# Substitutions in a minibinder against 5-formyltetrahydrofolate cyclo-ligase

The target is 5-formyltetrahydrofolate cyclo-ligase from Atopobiaceae.

Target sequence: MTVLTYVSVSSEVSTRMFIECALRDGKTVAVPRCMPGRRLEFVAITFLDQLIAAPFGLLEPPKELPALTEEQMDASICIVPALLVDTKGYRLGYGAGFYDRFLSTYPGKKICLAYQQNLSRETLPHTAFDVAVDMVITELDVLTCA

Starting binder sequence: DDDDEELLKELENVSNEEFLKKFKEKMKEAMKDPDKDPSKLIQIFSQALIKRFKKNGKFSPDNKSIFQKLYKIIN

All structures and binding effects described here are computed predictions, and none has been measured.

Trial 1. What does N16D/D62E/I66L do to the starting binder? Result: It ranks far worse, and the start remains the working design. In helix 4, binder Ile66 originally packs against target Val13, Leu113, Tyr115, Thr138 and Glu139, while binder positions 16 and 62 make little or no contact. The variant cannot be placed reliably on the target, so no new contacts are available to explain the drop.

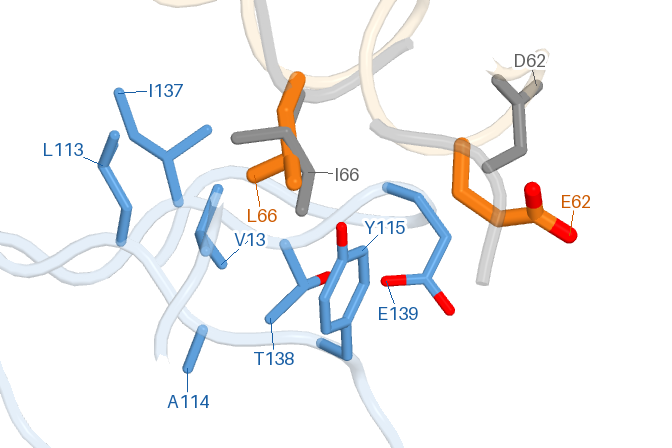
I66L and D62E near target Val13, Leu113, Tyr115 and Glu139, with old side chains gray, new ones orange and target residues blue. Only one of the repeated predictions is pictured each time, with dashes for its possible hydrogen bonds; a bond that most other predictions lack is treated as absent in the text.

Trial 2. How does P61E/F67I/I73V compare? Result: It ranks about level and is not kept. In helix 4, binder position 61 loses target Tyr115, Ile67 holds target Met17 and Phe18 but not Cys21, and Val73 trades target Ile137 for Met135 and Val142. These hydrophobic contacts seem to tolerate smaller side chains.

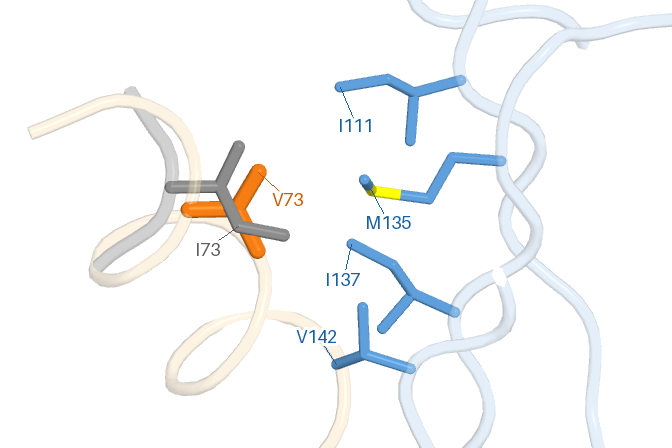
I73V beside target Ile111, Met135, Ile137 and Val142.

Trial 3. What follows from F23Y/F53Q? Result: The pair is expected to help and enters the working design. Binder Tyr23 in helix 2 packs on target Leu92 and Pro125, as phenylalanine did. At binder loop position 53, glutamine gives up the ring's packing on target Leu83 and Asn118 but hydrogen-bonds to target Ser11. An amide may suit these partly polar surroundings, though neither substitution is tested alone.

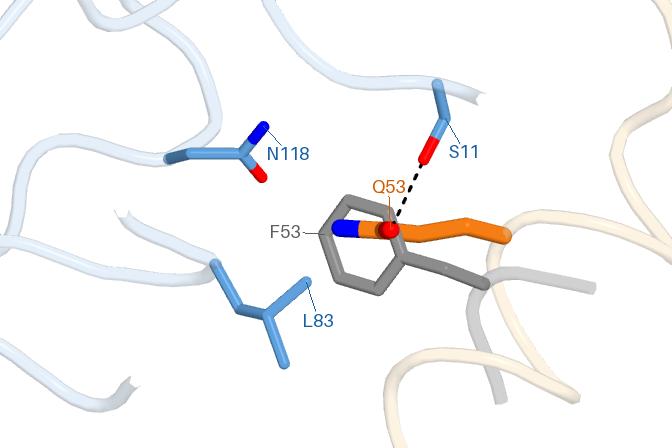
F53Q beside target Ser11, Leu83 and Asn118.

Trial 4. How does the binder fare with P61V/N63E/I66F in helix 4? Result: It ranks worse, so the working design stands. Binder Val61 adds target Glu139 to its contacts, and Glu63 swaps a hydrogen bond to target Tyr115 for one to Ser14. Binder Phe66 reaches target Ala114 and Ile137 but loses Leu113, while neighboring binder Ser65 loses its bond to the target Glu139 backbone. The ring may be too bulky to let the helix settle.

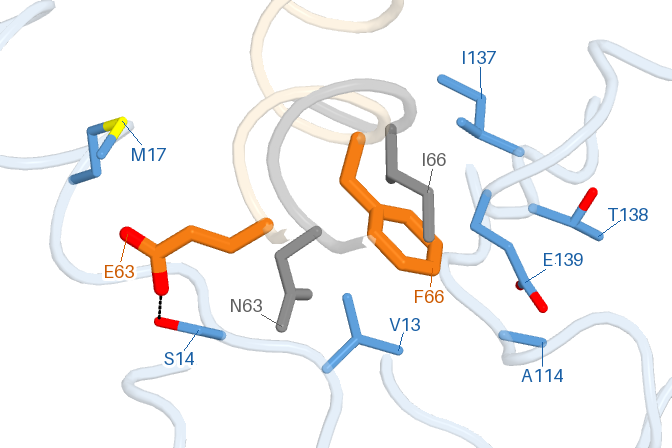
I66F and N63E near target Val13, Ser14, Met17, Ala114 and Ile137.

Trial 5. What is the effect of K24I/M31L/D62E? Result: This set ranks better and is carried forward. In helix 2, binder Ile24 gives up lysine's salt bridge to target Glu122, but still packs there and on Pro125, and adds Leu124. Binder Leu31 extends from target Thr127 to Pro125 and His126, and the longer Glu62 packs on target Tyr115 and Glu139. Nonpolar coverage of the target's Pro125 loop may be worth more than the salt bridge. D62E evidently need not cause the drop seen in trial 1.

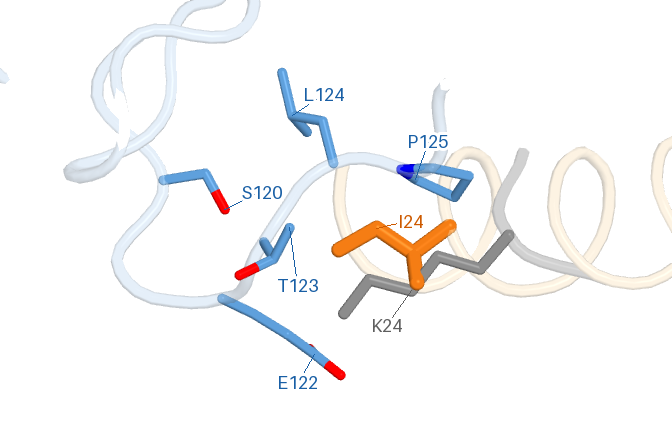
K24I beside target Glu122, Leu124 and Pro125.

Trial 6. Where does F19L/Y23F/N63T rank? Result: It ranks far worse and is discarded. Binder position 19 loses its faint touch on target Leu84, and Phe23 keeps target Leu92 but loses Leu124. Binder Thr63 retains a hydrogen bond to target Tyr115, yet loses asparagine's packing on that ring and its bond to the target Ser14 backbone. Threonine may be too short to bridge the two, although the helix 2 substitutions could also be responsible.

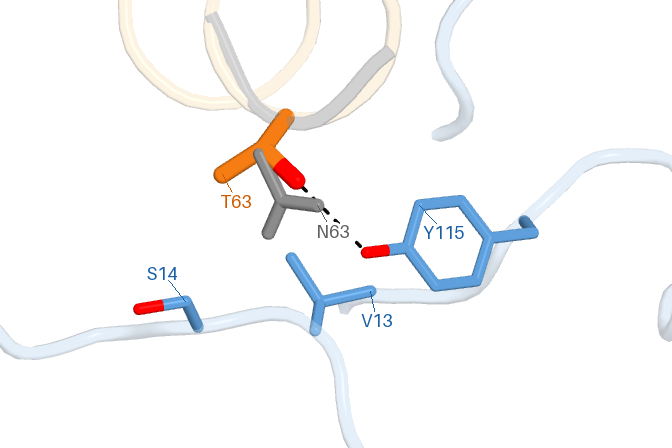
N63T beside target Val13, Ser14 and Tyr115.

Trial 7. What does I42V/K69R bring? Result: Predicted binding is essentially unchanged, and neither substitution is kept. Binder position 42 in helix 3 only grazes the target with either side chain. Binder Arg69 preserves lysine's contacts and adds packing on target Leu140 and a bond to the target Thr138 backbone. Binder Gln53 meanwhile lets go of target Ser11, which may offset any gain.

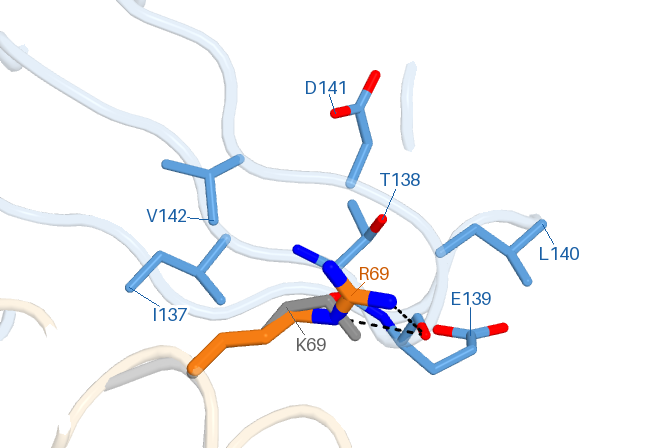
K69R beside the target stretch from Ile137 to Val142.

Trial 8. What happens with F19T/I50V? Result: The pair is expected to hurt badly and is dropped. Binder Thr19 has no lasting target contact. In helix 3, the shorter binder Val50 keeps target Leu83 but loses Tyr94, and binder Ser46 loses its bond to the target Gly93 backbone. Both replacements of binder Phe19 accompany large drops despite its marginal contact, so its ring might support the binder's own fold.

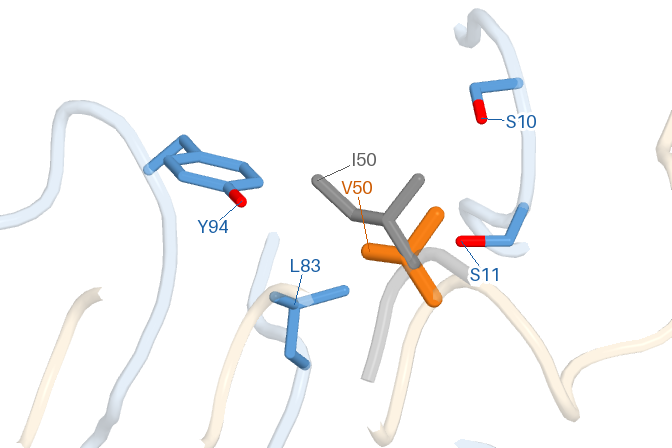
I50V beside target Ser10, Ser11, Leu83 and Tyr94.

Trial 9. How does N56E/F67M affect the ranking? Result: It makes little difference, and the working design stays. Binder loop residue Glu56 gains packing on target Tyr115 as binder Asn63 loses its hold there. Binder Met67 keeps target Phe18 but drops Met17 and Cys21. As in trial 2, a nonaromatic hydrophobic side chain seems adequate at this position.

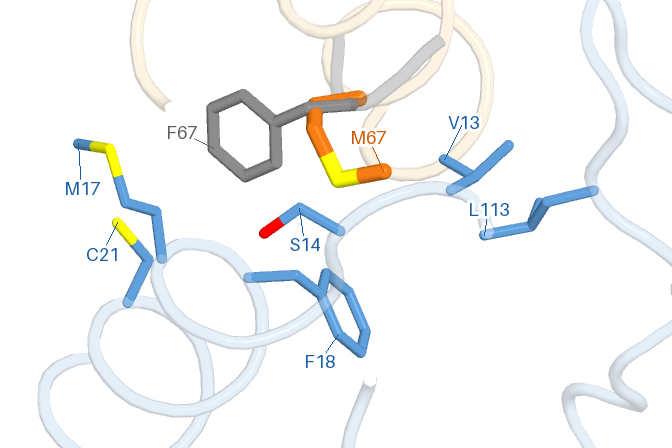
F67M beside target Met17, Phe18 and Cys21.

Trial 10. What comes of K69L/I73L/I74V near the end of helix 4? Result: The variant ranks about the same and is set aside. Binder Leu69 still packs on target Ile137, Asp141 and Val142, but loses the bond to the Glu139 backbone. Binder Leu73 shifts from target Ile137 and Val142 to Ile111 and Met135, and Val74 keeps target Phe18 and Ile77 while losing Lys27. This broad, largely nonpolar surface appears to accept several aliphatic shapes.

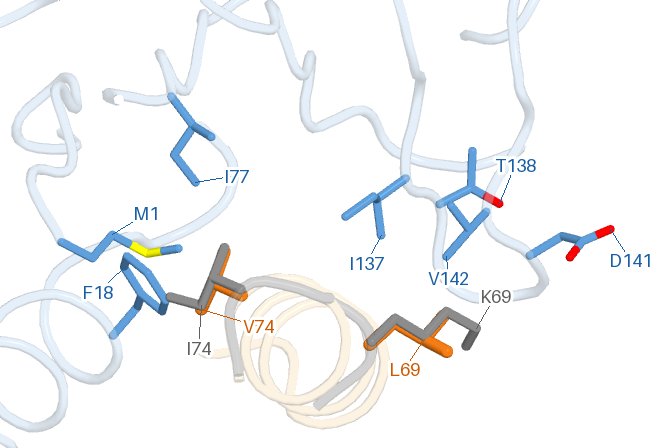
K69L and I74V near target Phe18, Ile77, Ile137, Asp141 and Val142.

Trial 11. How does L20I/I42Q/I66V fare? Result: It is expected to help and becomes the working design. Binder Ile20 adds target Leu84 to its contact with Ser120, and Gln42 packs on target Leu92, which isoleucine only brushed. Binder Val66 releases target Tyr115 but holds Val13, Leu113, Thr138 and Glu139. Since leucine and phenylalanine appeared in poorer variants, position 66 may prefer a compact, beta-branched side chain, though it never changes alone.

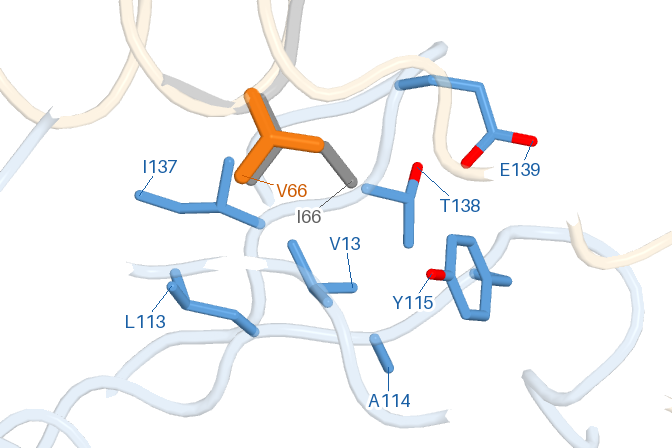
I66V beside target Val13, Leu113, Tyr115, Thr138 and Glu139.

Trial 12. What does N16Q/K69L do? Result: The ranking barely moves, and the pair is not adopted. Binder Gln16 in helix 2 still packs on target Gln117 but hydrogen-bonds to Asn118 instead. Binder Leu69 keeps target Ile137 and Val142, losing Asp141 and the Glu139 backbone bond. With lysine, arginine and leucine all tolerated, hydrocarbon packing probably matters more here than charge.

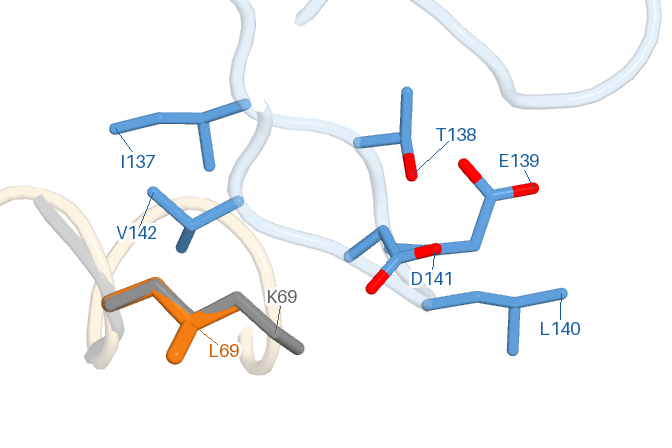
K69L beside target Ile137, Glu139, Asp141 and Val142.

Trial 13. How does N16S/L49Y compare? Result: It ranks on a par with the working design, which is retained. Binder Ser16 touches target Gln117 without asparagine's hydrogen bond. In helix 3, binder Tyr49 keeps target Leu83, trades Leu84 for Ser11 and Asn118, and hydrogen-bonds to Asn118. Binder Ile50 loses target Leu83, so the larger ring may simply redistribute the packing.

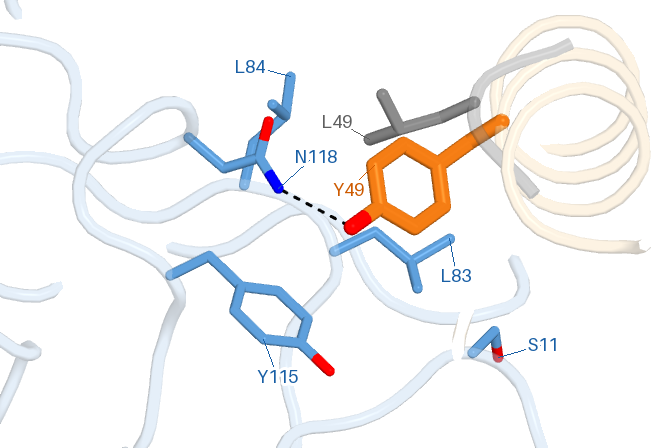
L49Y beside target Ser11, Leu83, Leu84 and Asn118.

Trial 14. What is the outcome of R52K/K58A/I74V? Result: The set ranks better and joins the working design. Binder position 52 has no stable target contact before or after, and loop residue Ala58 only skims target Ser14 and Met17. Binder Val74 keeps target Phe18, Lys27 and Ile77 and adds Met1. Elsewhere, binder Gln53 gains bonds to target Gln117 and the Ser11 backbone, while binder Tyr71 loses some packing. The loop may sit more favorably, but the contacts single out no cause, and I74V was also part of the neutral trial 10.

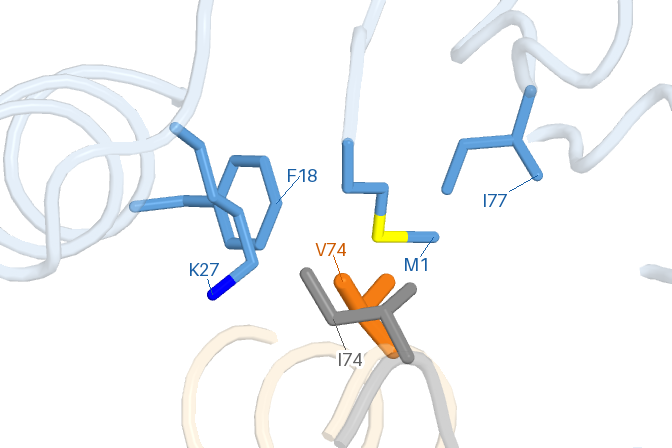
I74V beside target Met1, Phe18, Lys27 and Ile77.

Trial 15. What follows from Y23R/I24F/L31W in helix 2? Result: These substitutions are expected to hurt greatly and are rejected. Binder Arg23 keeps target Leu92 but loses Leu84 and Leu124, and Phe24 retains only target Pro125. Binder Trp31, Met27 and Lys28 all lose target Pro125. A charge among leucines, together with bulky rings, plausibly pushes the helix off this surface.

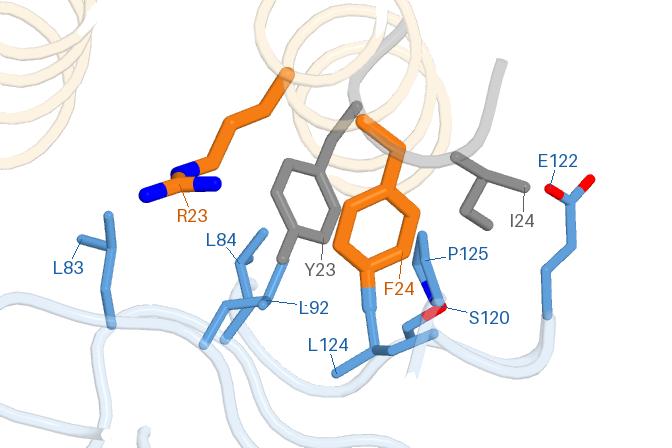
I24F and Y23R near target Leu84, Leu92, Glu122, Leu124 and Pro125.

Trial 16. Where does N16Q/L49S rank? Result: It comes out about even and is not carried forward. Binder Gln16 exchanges a bond to the target Gln117 backbone for one to Asn118. The small binder Ser49 loses target Leu84 but still touches Leu83. Together with trial 13, this suggests that position 49 makes few demands on size or polarity.

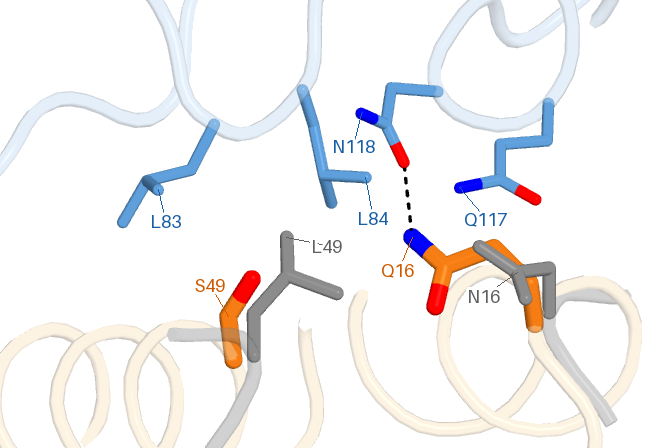
N16Q and L49S near target Leu83, Leu84, Gln117 and Asn118.

Trial 17. What is the effect of Q53Y/N63V/N75W? Result: The variant ranks far worse, leaving the working design in place. Binder Tyr53 keeps a hydrogen bond to target Asn118 but loses those to Ser11 and Gln117. Binder Val63 cannot make asparagine's bonds to target Ser14 and Tyr115 and only grazes them. At the binder's tip, Trp75 replaces a bond to target Lys27 with packing on Val3, Phe18, Ala22 and Lys27. The added nonpolar contact apparently fails to make up for the lost polar ones.

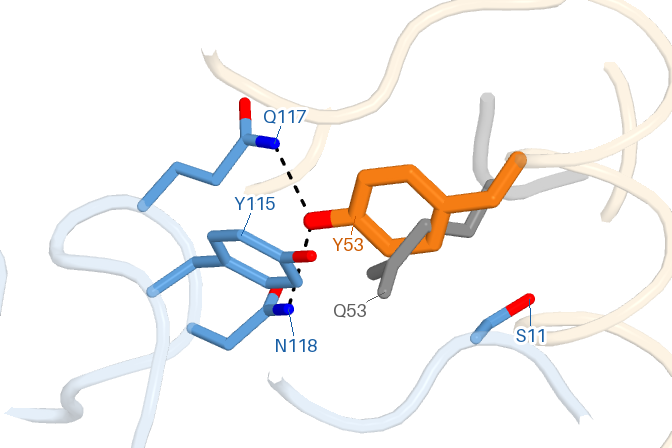
Q53Y beside target Ser11, Tyr115, Gln117 and Asn118.

The best design is the one from trial 14, carrying L20I/F23Y/K24I/M31L/I42Q/R52K/F53Q/K58A/D62E/I66V/I74V. It ranks far better than the start, and its interface is predicted with confidence.

Final binder sequence: DDDDEELLKELENVSNEEFIKKYIEKMKEALKDPDKDPSKLQQIFSQALIKKQKKNGAFSPENKSVFQKLYKIVN

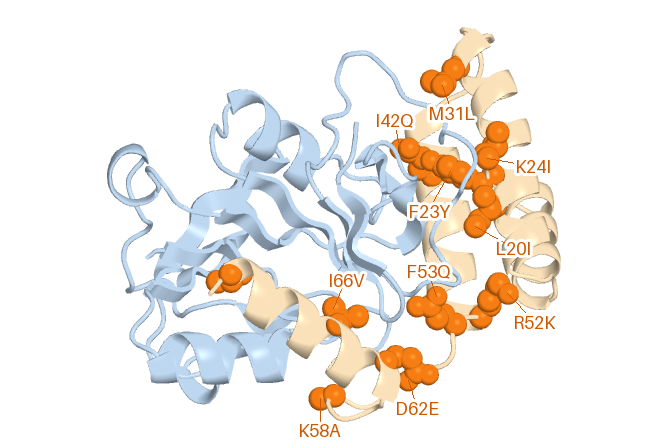
The whole final complex, with the target pale blue, the binder pale orange and side chains that differ from the start as orange spheres.

For this target, the predictions favor two hydrophobic contact areas with polar links between them, although every preference is inferred from grouped substitutions. In the first area, binder helix 2 covers target Leu84, Leu92, Leu124 and Pro125, using tyrosine at 23 and aliphatic side chains at 20, 24 and 31, with Phe19 retained. In helix 3, binder Ile50 reaches target Leu83 and Tyr94.

In the second area, binder helix 4 does best with a compact, beta-branched residue at 66 against target Val13 and Leu113. Binder Leu70, never varied, sits among target Phe18, Ile79, Ile111, Leu113 and Ile137, and several hydrophobic shapes serve at binder positions 67, 73 and 74. Between the areas, amides are favored: binder Gln53 bonds to target Ser11, Gln117 and Asn118, and binder Asn63 to target Ser14 and Tyr115. Binder positions 49 and 69 are permissive.

The predictions argue against replacing binder Phe19 or Asn63, shortening Ile50, putting leucine or phenylalanine at 66 or an aromatic ring at 53, and combining arginine at 23 with large rings at 24 and 31.